# Reading a nanobody interface: a head-tail adaptor protein

The starting design is a 113-residue nanobody (VHH), modelled against a head-tail adaptor protein from Pseudomonadota.

Target sequence: MTSPLAGLSRTIGSALSGIFFDAVLYRDAAAAGPNDWTPGAVTTTSYPCKALADAWSAYQIAGGMVAGSDAKVLILAASLSIEPQAGDRVTVRGETYALVSDGGSRPAVMGDPAKALWECRGRR

Starting nanobody: DVQLQASGGGSVQAGGSLRLSCVASQNVSTFLAVGWYRQVPGSQRERVALIILGSILYAGSVEGRFTISRDNAKNSIYLQMNNLKPEDSAVYYCRAVLGGDYWGQGTQVTVSS

The two are predicted to dock like this:
Amino acid sequence: MTSPLAGLSRTIGSALSGIFFDAVLYRDAAAAGPNDWTPGAVTTTSYPCKALADAWSAYQIAGGMVAGSDAKVLILAASLSIEPQAGDRVTVRGETYALVSDGGSRPAVMGDPAKALWECRGRR
Amino acid sequence: DVQLQASGGGSVQAGGSLRLSCVASQNVSTFLAVGWYRQVPGSQRERVALIILGSILYAGSVEGRFTISRDNAKNSIYLQMNNLKPEDSAVYYCRAVLGGDYWGQGTQVTVSS
Repeated sequence: MTSPLAGLSRTIGSALSGIFFDAVLYRDAAAAGPNDWTPGAVTTTSYPCKALADAWSAYQIAGGMVAGSDAKVLILAASLSIEPQAGDRVTVRGETYALVSDGGSRPAVMGDPAKALWECRGRR
Repeated sequence: DVQLQASGGGSVQAGGSLRLSCVASQNVSTFLAVGWYRQVPGSQRERVALIILGSILYAGSVEGRFTISRDNAKNSIYLQMNNLKPEDSAVYYCRAVLGGDYWGQGTQVTVSS
């Protein structure tokens, strides 16, 4: 049996909020096009959240110090109203990470039965 | 209140190793997050390594060289620092989160070329 996950997730999220930063998750959705080979308009929806990313700074990337390795992007589950998915973009501390699928870490909270964190693979 | 005592700093030559320790006044298994941060004068503290629930994060500049660990039996949090570089010189602070946010007093690491 699982414990009441929503209350525990919120309590853990409140306790950890000082480690995380204000962030925004962006999700694109395409409307149906006028026919099967013509894409419709793309709408971007933004979702405020709390996130933490292990990534190089923008000035280090601009200086050529870092090549594009994937980053680990943690999102407080209680701070995000939807489940993150591949293709979403998360902006935190001025950097934007495209969430990509990997072989083992797609939006599951590893070792966290309360689902307090989303552990995501991000790419700049 | 949780009290954290950091130790293990010192002077080493580049390429050397140090192990930082942080002893907590409470059982470290109860912390939601534990981590190490560092600060050079004139800058803000920056995250070096963090264990947060089931996830471990490292700053890119230390990945592969530093290892954070937690020893519940000794109520301690460690940072093993290998292949040290002069840019690793800083005051290192341990941090723990339970219901509040707690910091150790810091330990100086100096790496000479």

Residues are numbered sequentially along each chain, without an antibody numbering scheme. In the nanobody's CDR2, Leu50 rests on target Ile19, Ile52 on Phe20, Leu53 on Ala116 and Leu57 on Leu74. In CDR3, Val97 lies against target Leu16, and Arg95 hydrogen-bonds to the backbone of target Gly18. Framework Arg47 forms a salt bridge with target Asp54.

All structures and outcomes here come from computation, with nothing measured in a laboratory. Each step swaps nanobody residues in the baseline, the best design so far, and is compared with it.

## Step 1: isoleucine 52 to threonine

Swapping isoleucine 52 to threonine in CDR2 greatly reduces predicted binding. Ile52 sits against target Phe20, whereas the variant has no reliable pose. Threonine keeps the branched shape but is shorter and carries a hydroxyl, which probably suits these oily surroundings poorly.

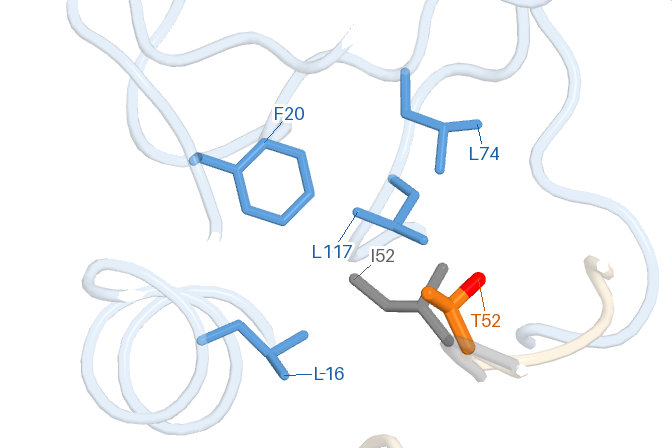
Isoleucine 52 to threonine, overlaid on the earlier pose, with the old side chain gray, the new one orange and target Leu16, Phe20, Leu74 and Leu117 blue. Here and below, any dashes link polar atoms that lie close in one sampled model; the text follows the consensus of the predictions, so the two can differ.

## Step 2: leucine 57 to methionine

The calculation favors leucine 57 to methionine, also in CDR2. Leucine rests on target Leu74; methionine keeps that contact and reaches target Leu52, Ala53, Asp54 and Lys72. Its longer, unbranched chain seems better able to follow this surface. Nanobody Ile52 also gains contact with target Leu117. Met57 joins the baseline.

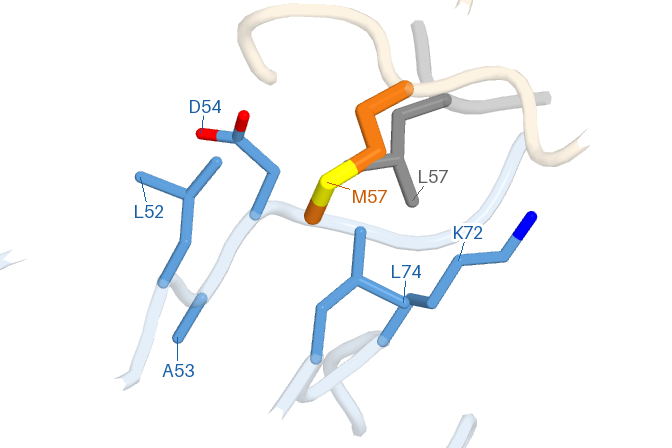
Leucine 57 to methionine, with target Leu52, Ala53, Asp54, Lys72 and Leu74.

## Step 3: leucine 32 to proline

With leucine 32 to proline in CDR1, predicted binding is reduced. Both residues touch target Leu16, but nanobody Arg47 loses a hydrogen bond to the backbone of target Ala53. Proline restricts the backbone and may disturb the loop, though the local contacts do not explain the result. Leu32 stays.

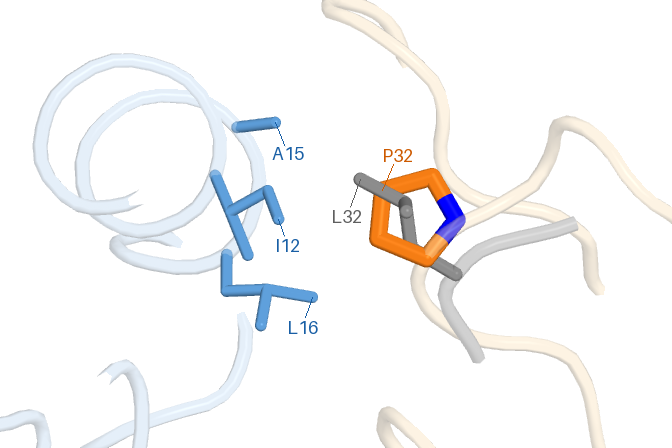
Leucine 32 to proline, with target Ile12, Ala15 and Leu16.

## Step 4: leucine 32 to proline, methionine 57 to leucine

Combining leucine 32 to proline with methionine 57 to leucine is strongly disfavored by the calculation. The baseline's contacts with target Leu16 and the patch around Leu74 give way to an uncertain pose. Proline alone costs less, which suggests that giving up methionine's reach adds to the damage.

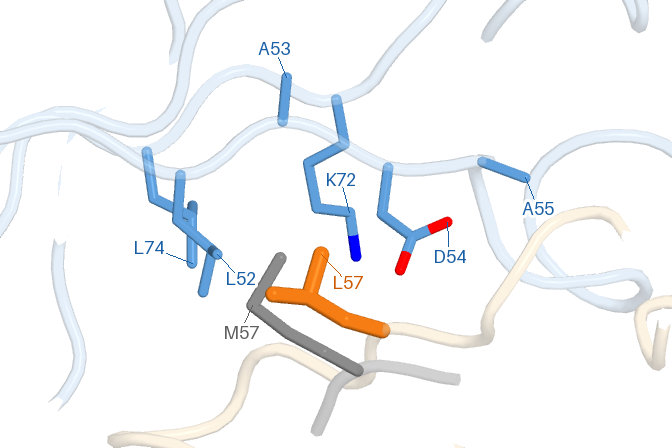
Methionine 57 to leucine, with target Leu52, Ala53, Asp54, Ala55, Lys72 and Leu74.

## Step 5: alanine 59 to phenylalanine

Predicted binding is improved by alanine 59 to phenylalanine in CDR2. Alanine makes no consistent contact, while the ring reaches target Leu52, plausibly covering more nonpolar surface beside nanobody Met57.

Other contacts rearrange. Nanobody Arg47 moves its hydrogen bond from the backbone of target Ala53 to that of Ile19 and settles against Phe21. Nanobody Leu32 picks up target Ile12 as nanobody Leu53 releases it, and nanobody Ile52 leaves target Leu117. Phe59 is carried forward.

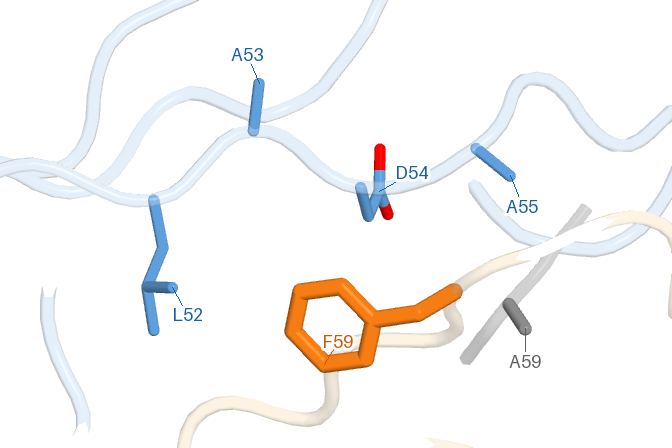
Alanine 59 to phenylalanine, with target Leu52, Ala53, Asp54 and Ala55.

## Step 6: leucine 53 to phenylalanine

Changing leucine 53 to phenylalanine in CDR2 sharply reduces predicted binding. Leucine touches target Leu16 and Leu117, while the ring meets Ile12, Ala116 and Leu117. Nanobody Leu32 and Ile52 also lose target Leu16. The extra bulk may push the binder away from that helix residue, so the baseline keeps leucine.

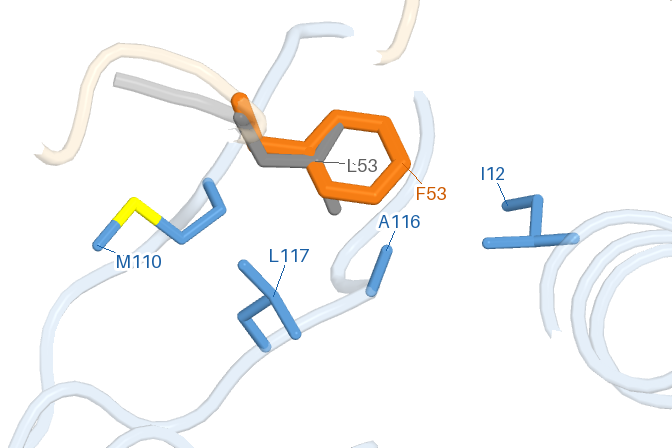
Leucine 53 to phenylalanine, with the old binder overlaid on the new pose, beside target Ile12, Met110, Ala116 and Leu117.

## Step 7: leucine 32 to serine, phenylalanine 59 to methionine

The calculation strongly disfavors leucine 32 to serine together with phenylalanine 59 to methionine. Serine keeps target Leu16 but loses Ile12. Methionine gives up target Leu52 and only grazes Asp54, and nanobody Arg47 loses its bond to the target Ile19 backbone. Both swaps remove nonpolar packing, and their effects cannot be separated.

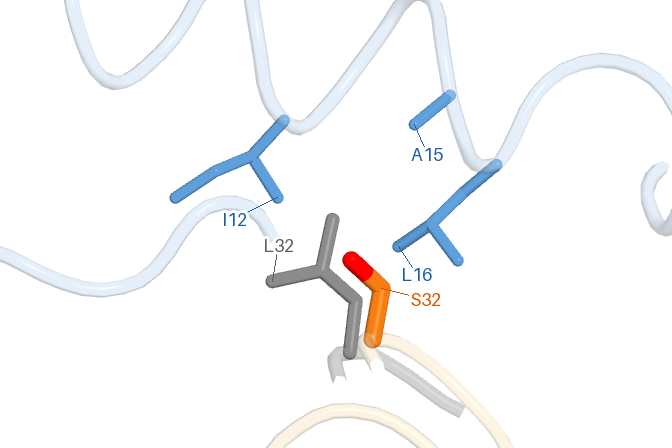
Leucine 32 to serine, with target Ile12, Ala15 and Leu16.

## Step 8: glycine 54 to glutamate

Predicted binding falls steeply with glycine 54 to glutamate in CDR2. Glycine has no lasting target contact, and the variant cannot be placed with confidence, so contacts offer no explanation. Glycine permits backbone angles that other residues find costly, and the loop may depend on that freedom.

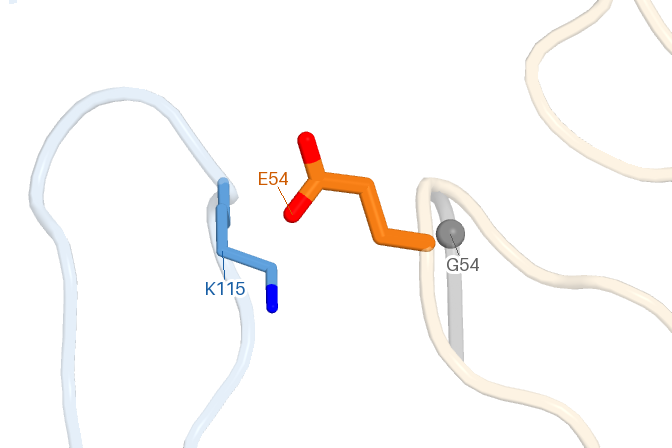
Glycine 54 to glutamate, overlaid on the earlier pose, near target Lys115.

## Step 9: isoleucine 52 to serine

Replacing isoleucine 52 with serine greatly reduces predicted binding. Isoleucine fits against target Leu16 and Phe20, whereas serine merely brushes Ile19, Phe20 and Leu117. As with threonine, a smaller, polar side chain appears to be a poor match for this hydrophobic pocket.

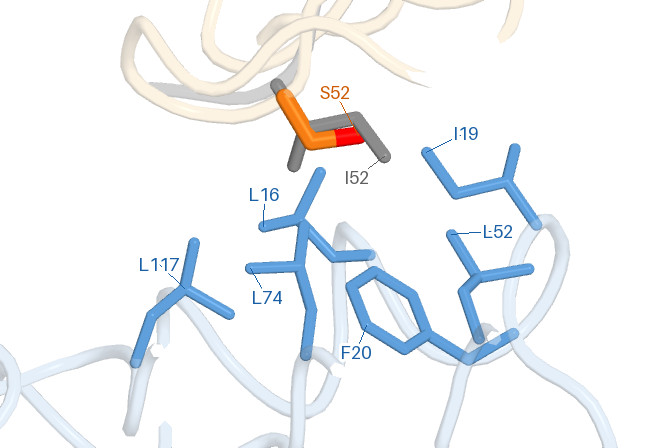
Isoleucine 52 to serine, with target Leu16, Ile19, Phe20, Leu52, Leu74 and Leu117.

## Step 10: methionine 57 to arginine

The swap of methionine 57 to arginine is heavily disfavored by the calculation. Methionine's broad contact from target Leu52 to Leu74 is replaced by no dependable pose. Arginine is also long and flexible, but its charge may be hard to accommodate among these leucines and beside target Lys72, even with Asp54 nearby.

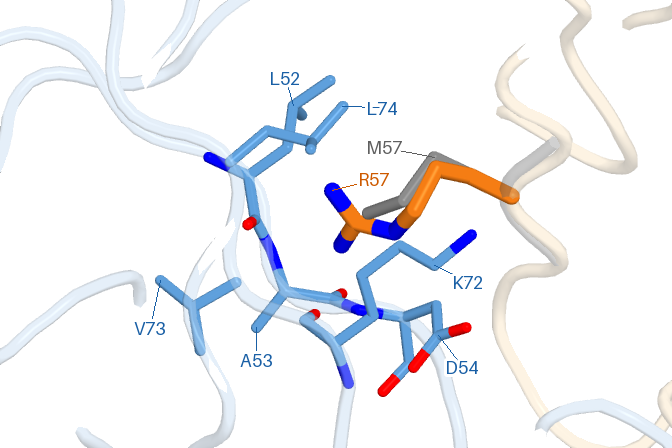
Methionine 57 to arginine, overlaid on the earlier pose, with target Leu52, Ala53, Asp54, Lys72, Val73 and Leu74.

## Step 11: leucine 53 to phenylalanine, tyrosine 58 to histidine

Pairing leucine 53 to phenylalanine with tyrosine 58 to histidine, both in CDR2, reduces predicted binding. The phenylalanine again leaves target Leu16, touching Ile12, Asp112, Ala114, Ala116 and Leu117. Tyr58 has a backbone-to-backbone hydrogen bond with target Ala55 and rests on Gln60; histidine instead hydrogen-bonds to target Asp54. The loss is milder than with Phe53 alone, so histidine may partly compensate. Neither swap is kept.

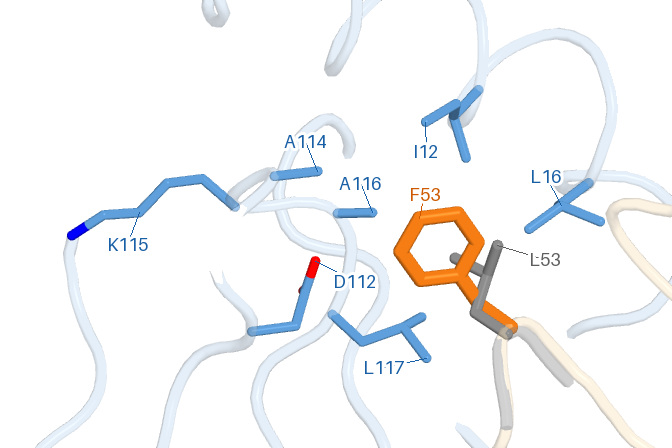
Leucine 53 to phenylalanine, with target Ile12, Leu16, Asp112, Ala114, Ala116 and Leu117.

## Step 12: isoleucine 52 to valine, serine 55 to isoleucine

Together, isoleucine 52 to valine and serine 55 to isoleucine in CDR2 improve predicted binding. Valine retains target Leu16 and Phe20 and adds Ile19. Serine touches target Leu74 and hydrogen-bonds to Glu119; isoleucine gives up that bond and lies against Lys72, Leu74 and Glu119.

Lysine and glutamate have nonpolar stems, so they can offer packing surface despite their charges. Valine is about the size of threonine, hinting that polarity is the trouble in step 1. Neither swap can be credited alone, and both enter the baseline.

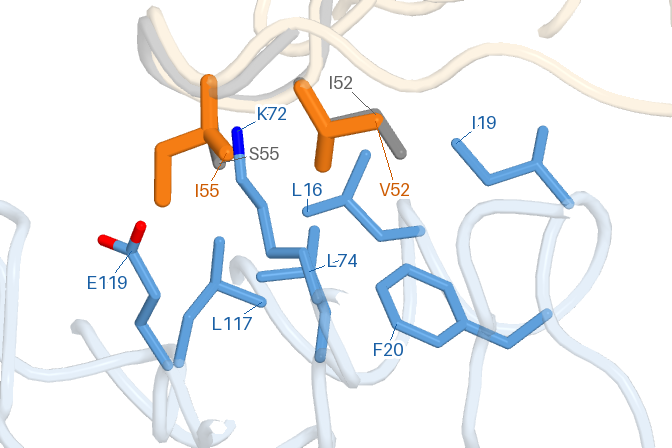
Isoleucine 52 to valine and serine 55 to isoleucine, with target Leu16, Ile19, Phe20, Lys72, Leu74, Leu117 and Glu119.

## Step 13: methionine 57 to leucine, phenylalanine 59 to alanine

Returning methionine 57 to leucine and phenylalanine 59 to alanine greatly reduces predicted binding. Leucine retains only target Leu74, alanine loses target Leu52, and the pose shifts. Nanobody Arg47 leaves target Ile19 and Phe21 for its original salt bridge with Asp54, and nanobody Leu32 loses target Leu16.

Nanobody Leu50 and Leu53 regain target Ile19 and Ile12, respectively. These contacts and the salt bridge apparently cannot replace the lost packing, so Met57 and Phe59 stay.

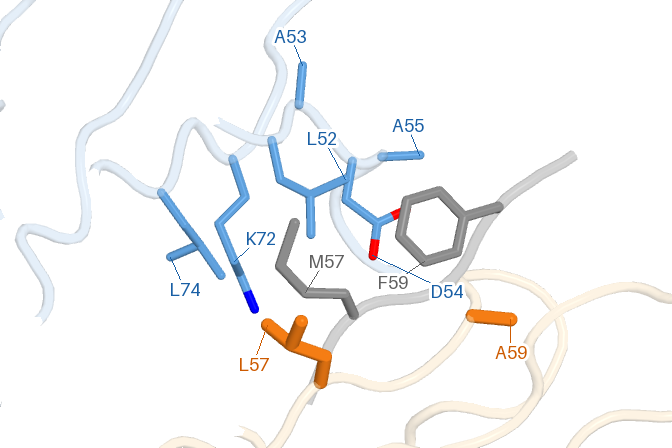
Methionine 57 to leucine and phenylalanine 59 to alanine, with target Leu52, Ala53, Asp54, Ala55, Lys72 and Leu74.

## Step 14: glycine 100 to serine

Predicted binding is essentially unchanged by glycine 100 to serine in CDR3. Neither residue steadily touches the target, which probably explains the tolerance. Elsewhere, nanobody Arg47 gains packing on target Ile19 and nanobody Val97 loses target Leu16. The baseline keeps glycine.

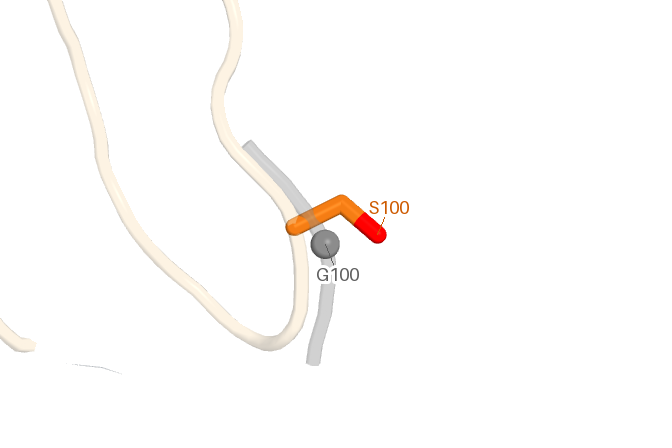
Glycine 100 to serine, with no target residue close enough to draw.

## Step 15: valine 34 to threonine

Swapping valine 34 to threonine in CDR1 leaves predicted binding about the same. Neither side chain makes a regular target contact. Nanobody Val97 moves from target Leu16 to Ile19, while nanobody Val52 and Ile55 lose target Ile19 and Glu119, respectively. A hydroxyl seems acceptable away from the interface, but the swap is not adopted.

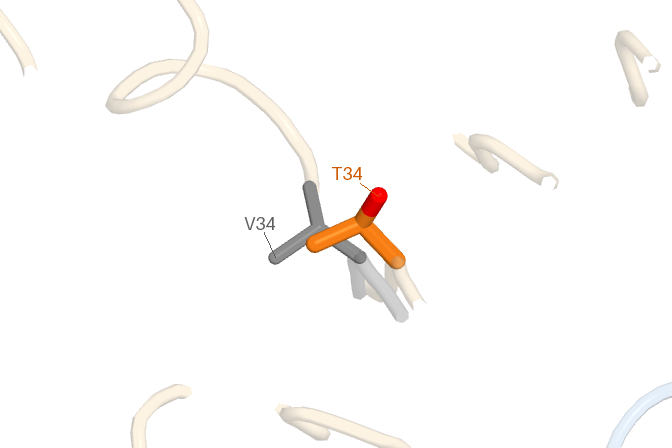
Valine 34 to threonine, with no target residue near enough to show.

## Step 16: valine 52 to arginine

The calculation strongly disfavors valine 52 to arginine. Valine nestles among target Leu16, Ile19 and Phe20, while the arginine variant finds no convincing pose. A long, charged side chain is probably both too large and too polar for this pocket. Valine stays.

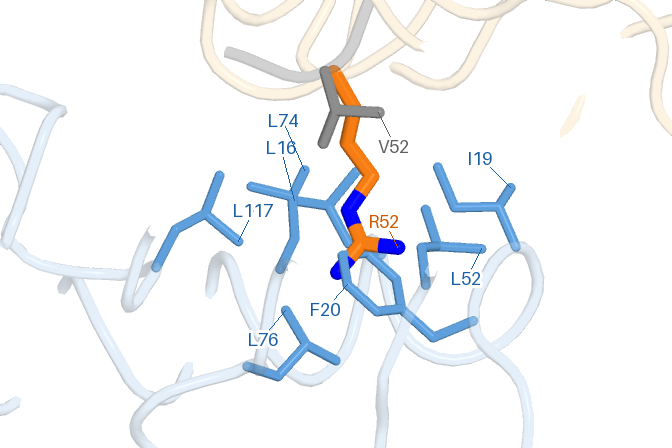
Valine 52 to arginine, overlaid on the earlier pose, with target Leu16, Ile19, Phe20, Leu52, Leu74, Leu76 and Leu117.

## Step 17: arginine 95 to phenylalanine

With arginine 95 to phenylalanine in CDR3, predicted binding is virtually unchanged. Both side chains lean on target Ile19, which nanobody Arg47 also packs against in the variant. Arginine seems to supply contact surface here more than a needed charge. The baseline retains Arg95.

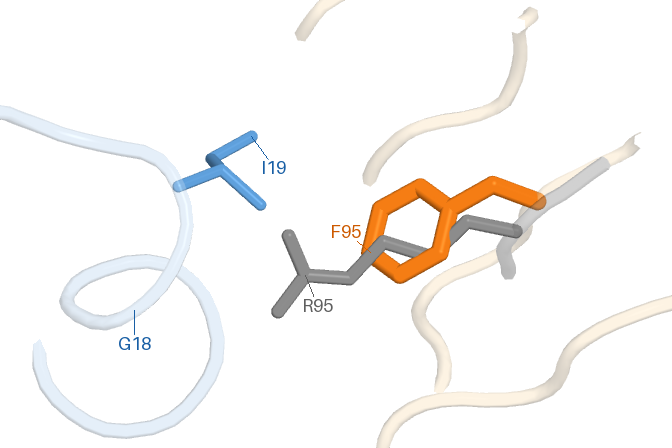
Arginine 95 to phenylalanine, with target Gly18 and Ile19.

## The final design

The best design is the baseline from step 12, carrying Val52, Ile55, Met57 and Phe59, all in CDR2. Its predicted binding is greatly improved over the start, and its interface is modelled with confidence.

Final nanobody: DVQLQASGGGSVQAGGSLRLSCVASQNVSTFLAVGWYRQVPGSQRERVALIVLGIIMYFGSVEGRFTISRDNAKNSIYLQMNNLKPEDSAVYYCRAVLGGDYWGQGTQVTVSS

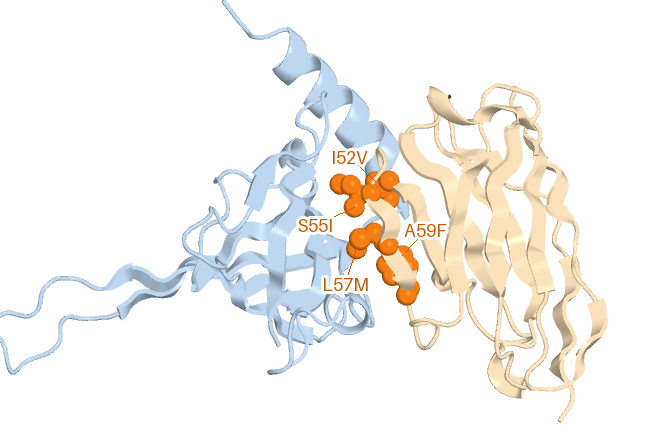
The whole final complex, with the target pale blue, the nanobody pale orange and side chains that differ from the start as orange spheres.

## What this target wants from a binder

The predictions favor nonpolar side chains of the right size on two neighboring surfaces. The first comprises the target's helical Ile12, Ala15, Leu16 and Ile19, along with Phe20. Nanobody position 52 does best here with a compact hydrophobic residue, valine or isoleucine, and position 53 with leucine. Nanobody Leu32 and Val97 add packing, and position 95 accepts arginine or phenylalanine.

The second surface is formed by the target's strand residues Leu52, Ala53, Lys72, Leu74 and Glu119. Here the calculation favors flexible methionine at nanobody position 57, phenylalanine at 59 and, as tested alongside Val52, isoleucine at 55. Hydrogen bonds complete the modelled interface: the backbones of nanobody Ile56 and Tyr58 engage target Lys72 and Ala55, respectively, and nanobody Arg47 bonds to the backbone of target Ile19.

On the nanobody, the predictions argue against polar or charged residues at 52, arginine or leucine at 57, phenylalanine at 53, proline at 32 and glutamate in place of Gly54. Small swaps at 34 and 100, away from the target, are expected to matter little.